The target was the putative Se/S carrier protein-like domain-containing protein from Porphyromonas.

Target sequence (residues cited without a prefix): MSYEADSRFFLFSTTRDFIRAMKAAEQAELTYRVIAVPTHLSAECGMCLHISSAQEELLETILKRISIPYTIGI

Starting antibody Fv (heavy chain H: and light chain L:, each numbered sequentially): VH: QVQLVQSGAEVKKPGASVKVSCKAFGYNFTSLMLHWVRQAPGQGLEWVGWIIIKLGTTNYAQKFQGRVTMTRDTSISTAYMELSRLRSDDTAVYYCARLPLDDDDPDIWGQGTMVTVSS VL: DIQMTQSPSSVSASVGDRVTIACRASESIRDALNWYQQRPGKAPQLLIYAADNLESGVPSRFSGSGSGTDFTLTINSLQPEDFATYYCQQYYTVTITFGGGTKLEIK

A model of the two together, with the target as the first chain:
């Protein structure tokens, strides 16, 4: 899979956190994809949210507000 | 509330394919993450995979990689599971289900579709 | 994949008995475990979510406990409708796995 330079990958350690994060992104009407964690990154969940860098700060704010732990890869 | 209604029983020969449908009623189909779970006669539950309806993204159990395809048609609120190169040990009831993976919602199961593979 | 091992595979008990069913994960799943009841000819139905939370409408004689790798479903004072098969299911990872099931039969 080819990734654009402005890609951001939000990574989670559990399925629960991944699903909660996906629902929060949907409710906030973000543009996102769900993909397998890219091979240069790793996370126990195995799936991640793929968004543009323009939406990074908004998604971070949302996830912090609802206390979902995450990390960000590029 | 979601109700999941599945297509009827199927009888297939070894080597054929089967496509089971699962139609959602009662609320927003595109908000669903649907699982497929099968159960051979007298045996336990076996997870086949899931599909995120809005995105079309799938995740399959390793055992079914290369033989299963999960799709959906949002215009008719219907998900599909197709299993190819059938063999006798694929004989099972196939369920579509919403499983409570984020602790928020109760489970919802289709009624099951019996697929019998016999020569 | 995380393997889920249930024991025993079957148990015979009488109405009024207390029964304990075990589920072991091959690696830690924290509390990401569901328990289901399946009556003959029916789809499974959720009993317990997140290891120890009783689903709405489930009788209080059912309880769950455990975390990490070892989990228990307990049924106090068995009723005739409790004779069914019980499954654990982990959801810690996005690849879901079920235990092999425990059939609870009338003695």
């Amino acid at each position: 899979m080819s990734y654009e330079a402005d890609s951001r990958f939000f990574l989670f350690s559990t399925t629960r956190d991944f699903i909660r994060a996906m629902k929060a992104a949907e409710q906030a009407e973000l543009t996102y994809r769900v993909i397998a964690v890219p091979t240069h990154l790793s996370a126990e969940c195995g799936m991640c949210l793929h968004i543009s860098s323009a939406q990074e700060e908004l998604l971070e704010t949302i996830l912090k507000r609802i206390s979902i732990p995450y990390t960000i890869g590029i | 509330q979601v109700q999941l209604v599945q297509s009827g029983a199927e009888v297939k020969k070894p080597g054929a394919s089967v496509k089971v449908s699962c139609k959602a009623f009662g609320y927003n189909f595109t908000s669903l993450m649907l699982h497929w779970v099968r159960q051979a006669p007298g045996q336990g539950l076996e997870w086949v995979g899931w599909i995120i309806i809005k995105l079309g993204t799938t995740n399959y159990a390793q055992k079914f990689q290369g033989r299963v395809t999960m799709t959906r048609d949002t215009s008719i609120s219907t998900a599909y599971m197709e299993l190819s190169r059938l063999r006798s040990d694929d004989t099972a009831v196939y369920y579509c289900a919403r499983l409570p993976l984020d602790d928020d919602d109760p489970d919802i199961w289709g009624q099951g579709t019996m697929v019998t593979v016999s020569s | 994949d995380i393997q889920m091992t249930q024991s025993p595979s079957s148990v015979s008990a009488s109405v009024g008995d207390r029964v304990t069913i075990a589920c072991r994960a091959s690696e830690s799943i924290r509390d990401a475990l569901n328990w289901y009841q399946q009556r003959p000819g029916k789809a499974p139905q959720l009993l317990i979510y997140a290891a120890d939370n009783l689903e709405s409408g489930v009788p209080s004689r059912f309880s769950g406990s455990g975390s990490g790798t070892d989990f228990t479903l307990t049924i106090n004072s068995l009723q005739p409708e409790d004779f069914a098969t019980y499954y654990c299911q982990q959801y810690y990872t996005v690849t879901i796995t079920f235990g092999g099931g425990t059939k609870l039969e009338i003695k």

All structures, and every gain, loss or tie in binding, were computed rather than measured.

Following H:W50G, H:L55M and H:N59V in the first trial, the binder was predicted to bind far less tightly. H:W50 and H:N59 had rested against M47, and H:L55 against Y32 and V34. The variant could not be placed reliably, so its contacts were unknown, but replacing an indole with glycine plausibly left a hole beside M47. The starting design remained the current lead.

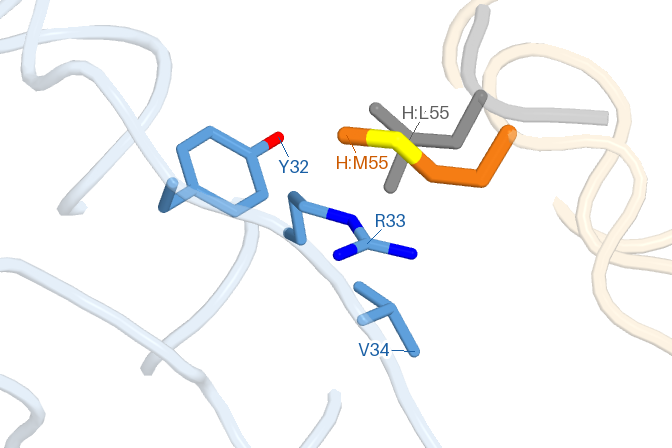
H:L55M near Y32, R33 and V34, with the old side chain gray, the new one orange and target residues blue. Only one of the repeated predictions is pictured each time, with dashes for its possible hydrogen bonds; the description keeps to bonds found in a majority of the models.

Trial 2 altered the binder by H:D102L, H:D104E and L:R30Y, and its modelled grip loosened. In CDR-H3, H:L102 lay against I19, R20 and K23 but could not replace the aspartate's salt bridge to K23. The other two positions went from glancing contacts to nothing persistent, and L:Y92 lost its hydrogen bond to E44. Extra packing probably made a poor substitute for charge on this basic helix.

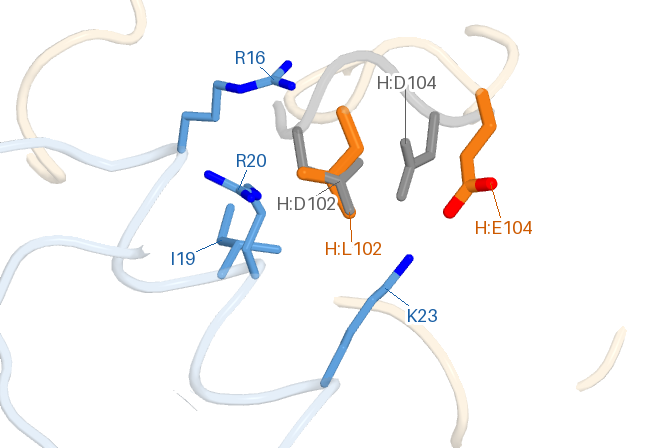
H:D102L and H:D104E with R16, I19, R20 and K23.

The bottom line on trial 3, H:D102W with L:V94F, was poorer predicted binding. Both rings found partners: H:W102 met T15, R16 and I19, while L:F94 in CDR-L3 reached F18 and G46 but left C45. However, the bridge from H:102 to K23 disappeared, H:D103 switched from R16 to K23, and H:L101 and L:Y91 lost their contacts with T15. The added bulk seemed to disturb its neighbours.

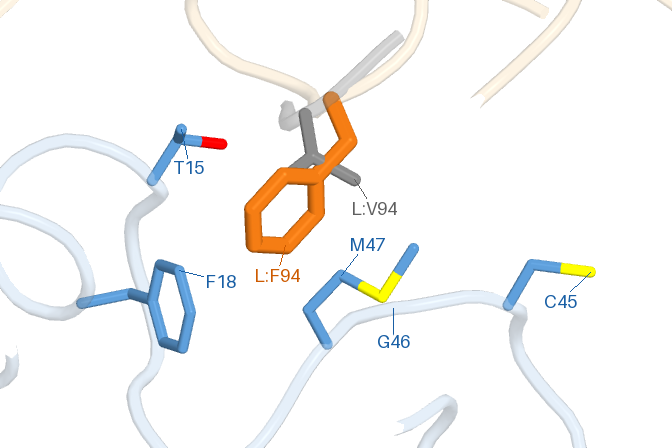
L:V94F among T15, F18, C45, G46 and M47.

Trial 4 tested H:I52L with L:V94S, and the computed verdict was strongly detrimental. H:I52 in CDR-H2 had touched M22 and V34, and L:V94 had nestled among T15, C45 and M47. No dependable complex emerged. A hydroxyl may have been unwelcome in that largely nonpolar spot, although the two mutations were not separated.

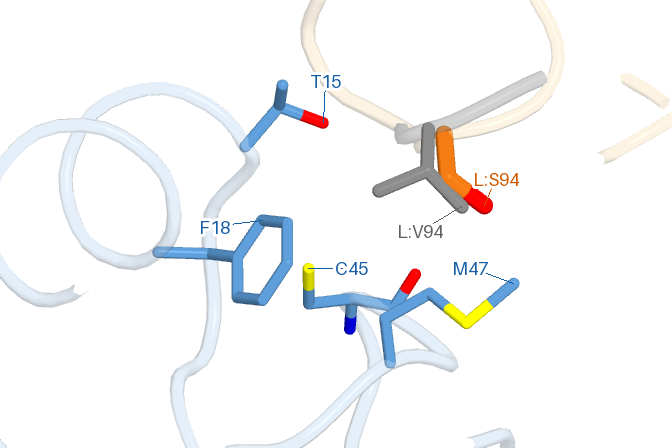
L:V94S, superimposed on the earlier design's pose, with T15, F18, C45 and M47.

In trial 5, the predicted effect of H:I52L, L:Y92K and L:V94A on binding was positive. H:L52 still met M22 and V34. L:K92 replaced the tyrosine's hydrogen bond to E44 with a salt bridge and kept the main-chain bonds to T15. L:A94 gave up some packing but still touched M47 and gained a backbone-to-backbone hydrogen bond with C45. Elsewhere, H:L101 reached I19 and H:N59 left M47. Charge pairing and a better-seated CDR-L3 were plausible causes, and all three mutations passed into the current lead.

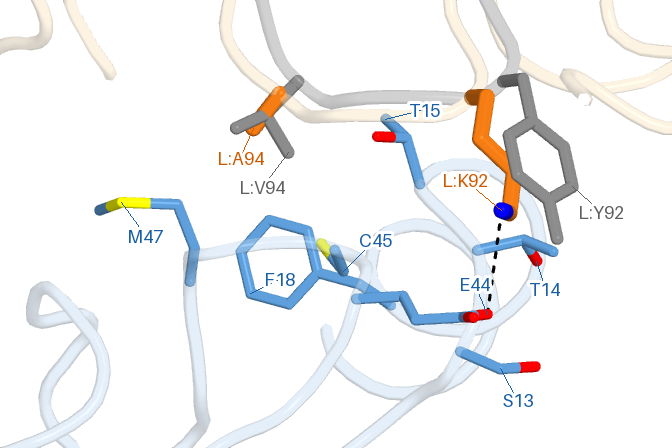
L:Y92K and L:V94A with T14, T15, E44, C45 and M47.

Next to the current lead, the trial 6 variant, carrying H:D102E, H:D105I and L:Y91V, was predicted to bind far worse. Both aspartates had paired with K23, and the L:Y91 backbone had bonded to T15. Isoleucine removed one charge and glutamate moved the other outward, but without a trustworthy model that explanation remained a guess.

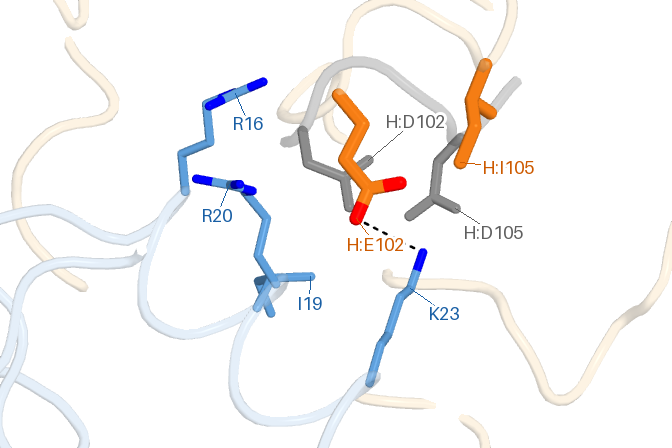
H:D102E and H:D105I with R16, I19, R20 and K23.

Following H:L101W, L:K92L and L:T93H in trial 7, the binder was expected to hold the target much less tightly. H:W101 added R16 to that position's contacts with T15 and I19. L:L92 lost the E44 bridge and its backbone pairing slipped from T15 to R16, while L:H93 touched T14 instead of bonding to T15. Across the interface, H:L55 left Y32 and H:T57 left V34, suggesting that the whole Fv had shifted.

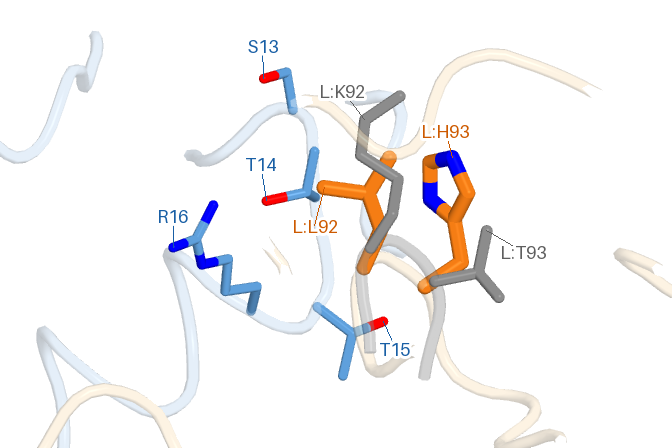
L:K92L and L:T93H beside S13 to R16, with the old binder superimposed on the new pose.

Trial 8 altered the binder by H:I53A, H:P100R and L:I29V, and its predicted grip tightened. These positions, in CDR-H2, CDR-H3 and CDR-L1 respectively, made no lasting contact with the target before or after, so contacts did not explain the gain. An effect on loop shape was possible. All three were carried forward.

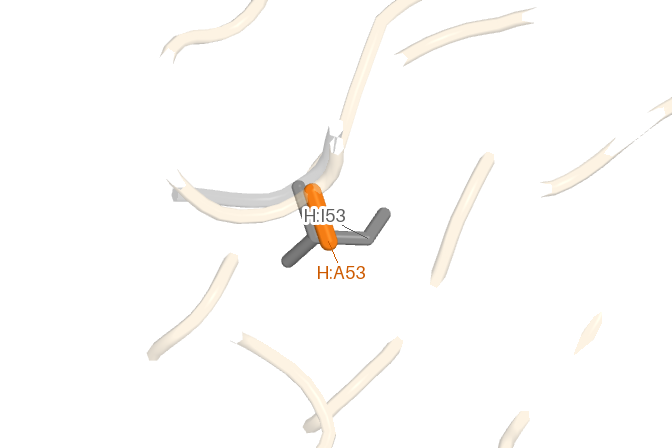
H:I53A, with no target residue near enough to be drawn.

For L:R30Y, L:D31G and L:Y91K in trial 9, the bottom line was much poorer computed binding. In CDR-L1, L:R30 had hydrogen-bonded to S13 and leaned on T14, while L:D31 had only grazed R16. L:Y91 had held T15 through its backbone. The variant's placement was uncertain, but removing an acid and adding a lysine may both have been unfavorable near R16.

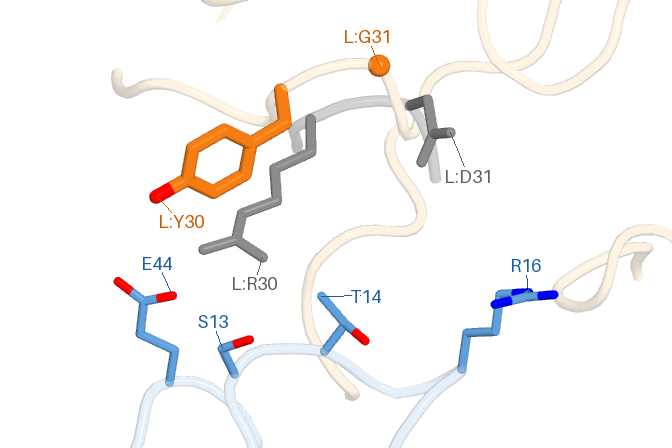
L:R30Y and L:D31G with S13, T14, R16 and E44.

Trial 10 tested L:K92V, L:A94S and L:T95P, and the predicted verdict was severely detrimental. L:V92 kept the backbone pairing with T15 and touched T14 but lost E44. L:S94 held T15 while losing both the C45 bond and the M47 contact. L:95 stayed clear of the target, though proline could have constrained the loop. CDR-L3 appeared to have lost its anchorage on the stretch from E44 to M47.

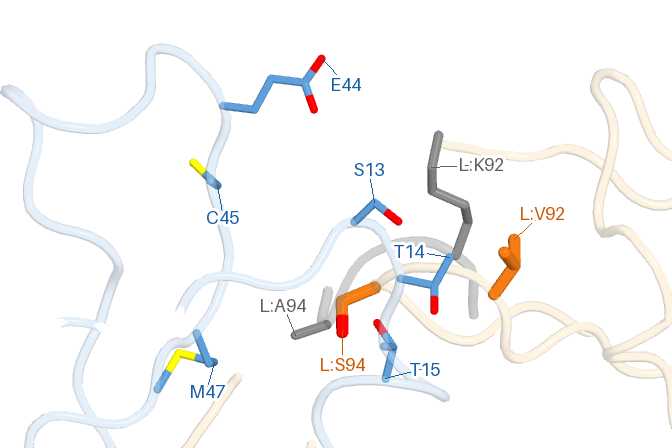
L:K92V and L:A94S with T14, T15, E44, C45 and M47.

In trial 11, the modelled effect of H:T57S, L:D31N and L:Y91G on binding was strongly negative. H:S57 still touched V34 but no longer hydrogen-bonded to its backbone, perhaps because threonine's methyl had oriented the hydroxyl. L:N31 lost a marginal contact with R16, and L:G91 kept the bond to T15. These changes seemed small for such a loss, so the tyrosine ring may also have supported the binder's own structure.

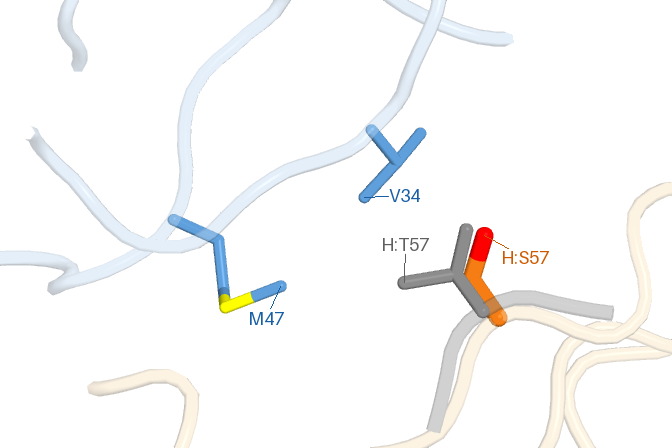
H:T57S with V34 and M47.

Compared with the current lead, the L:R30E, L:K92F and L:A94S variant of trial 12 bound far worse in the prediction. L:E30 lost S13 and only brushed T14, L:F92 lost E44, and L:S94 again let go of C45 and M47. H:D102 also left I19, and H:R98 came close to the like-charged K23. Removing two positive charges and adding an acid probably suited the surroundings of E44 poorly.

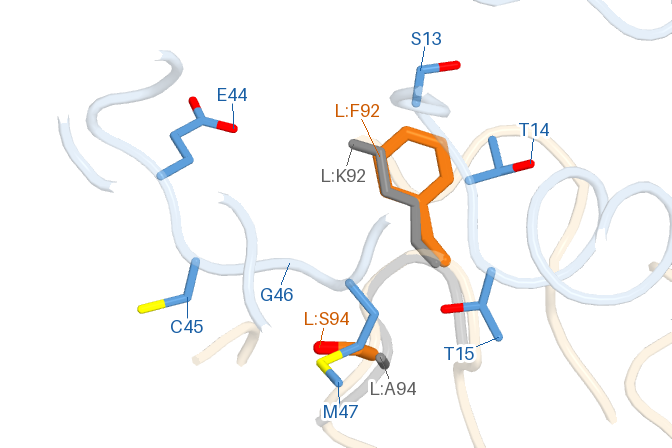
L:K92F and L:A94S with T14, T15, E44, C45 and M47.

Following H:L52V, L:R30N and L:A94W in trial 13, predicted binding was far weaker, and no reliable arrangement was found. Tryptophan was probably too large where alanine had fitted against T15, C45 and M47. The shorter side chains might also have cost H:52 its reach to M22 and V34, and L:30 its reach to S13 and T14.

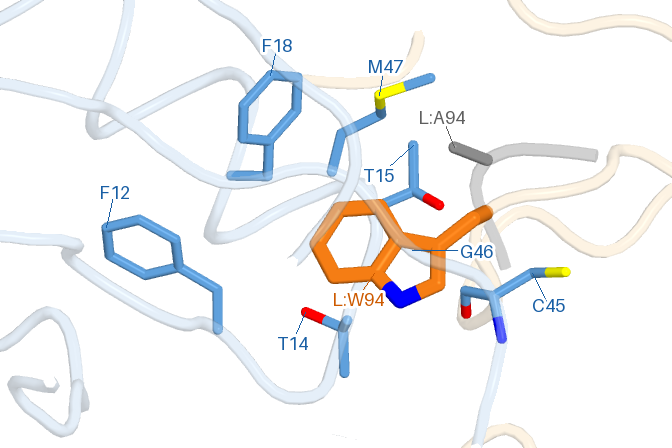
L:A94W with F12, T15, F18, C45 and M47.

Trial 14 altered the binder by L:A32S and L:D52S, and its computed grip tightened. Neither position, in CDR-L1 and CDR-L2 respectively, engaged the target consistently in either form, so the contacts offered no explanation. Both serines joined the current lead.

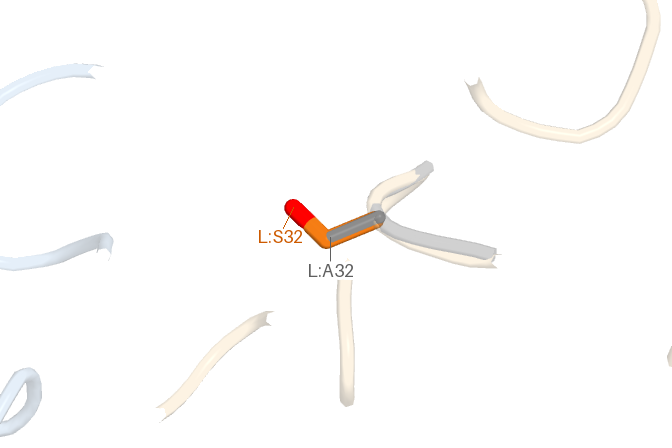
L:A32S, with no target residue within drawing distance.

The bottom line on trial 15, with H:L52I, L:K92Y and L:A94V, was poorer predicted binding. This undid trial 5. H:I52 kept M22 and V34, L:Y92 reduced the E44 salt bridge to a hydrogen bond, and L:V94 regained packing but lost the backbone bond to C45. H:N59 returned to M47 and L:R30 left T14. The reversal supported the earlier trio as a set without singling out a member.

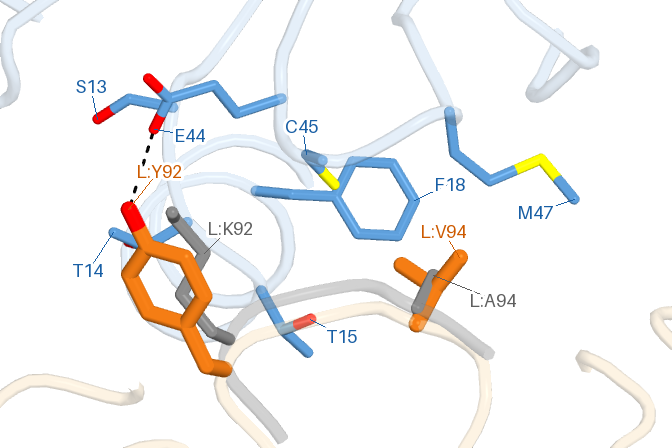
L:K92Y and L:A94V with T14, T15, E44, C45 and M47.

Trial 16 tested H:D104E, L:K92F and L:A94V, and the computed verdict was roughly neutral, leaving the current lead in place. H:104 remained off the interface. L:F92 lost the salt bridge but lay against T14 and E44. This time L:V94 kept the C45 backbone bond while contacting T15, F18, C45, G46 and M47, so added packing may have offset the lost charge pair. By inference, L:K92F alone was unlikely to account for trial 12.

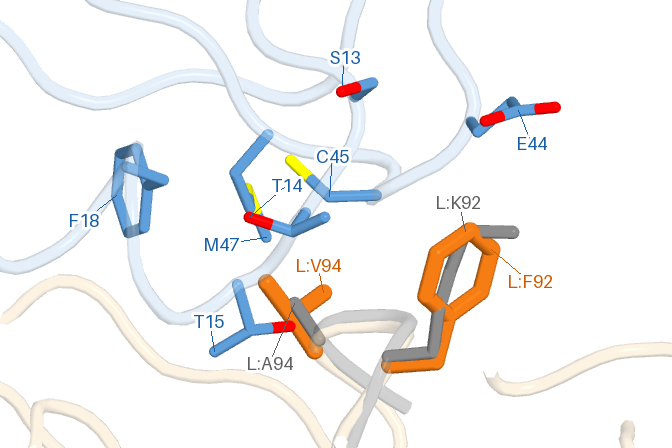
L:K92F and L:A94V with T15, F18, E44, C45 and M47.

In trial 17, the predicted effect of H:L55Y, H:L101I and L:K92R on binding was strongly negative. L:R92 kept the E44 bridge and added a bond to that residue's backbone, which pointed suspicion at the heavy chain. There, H:Y55 hydrogen-bonded to Y32 but left V34, as did H:T57. H:I101 moved from I19 to T15 and R16, and H:D102 also lost I19. New polar bonds apparently did not repay the loss of these hydrophobic contacts.

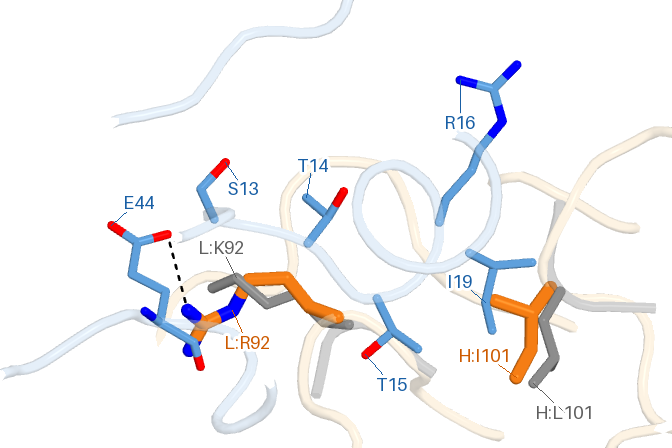
L:K92R and H:L101I with T14, T15, R16, I19 and E44.

The best design was that of trial 14, carrying H:I52L, H:I53A, H:P100R, L:I29V, L:A32S, L:D52S, L:Y92K and L:V94A. It was predicted to bind far better than the start, with a confidently modelled interface.

Final sequence: VH: QVQLVQSGAEVKKPGASVKVSCKAFGYNFTSLMLHWVRQAPGQGLEWVGWILAKLGTTNYAQKFQGRVTMTRDTSISTAYMELSRLRSDDTAVYYCARLRLDDDDPDIWGQGTMVTVSS VL: DIQMTQSPSSVSASVGDRVTIACRASESVRDSLNWYQQRPGKAPQLLIYAASNLESGVPSRFSGSGSGTDFTLTINSLQPEDFATYYCQQYKTATITFGGGTKLEIK

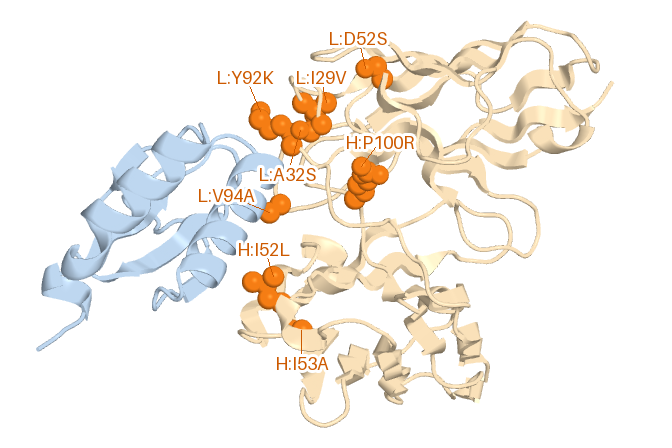
The final complex, with the target pale blue, the binder pale orange and side chains that differ from the start as orange spheres.

The predictions favored three features, all inferred from mutations made in groups. The first was a well-fitted nonpolar surface: H:M33 and H:L101 on I19, H:W50 on M47, and leucines at H:52 and H:55 over M22, Y32 and V34, with H:T57 bonded to the V34 backbone. The second was charge complementary to the helix, with aspartates at H:102, H:103 and H:105 for R16 and K23, and H:K54 for E26. The third was a CDR-L3 whose backbone, from L:91 to L:94, held T15 and reached C45. That went best with alanine at L:94 and with L:K92 and L:R30 pairing with E44, although a variant with L:F92 and L:V94 did about as well.

The predictions disfavored combinations that removed the acids facing K23, replaced L:Y91, put serine or an aromatic at L:94, put tryptophan at H:101 or H:102, or pulled CDR-H2 off V34. With the main contacts preserved, they favored some changes at loop positions that did not themselves hold the target.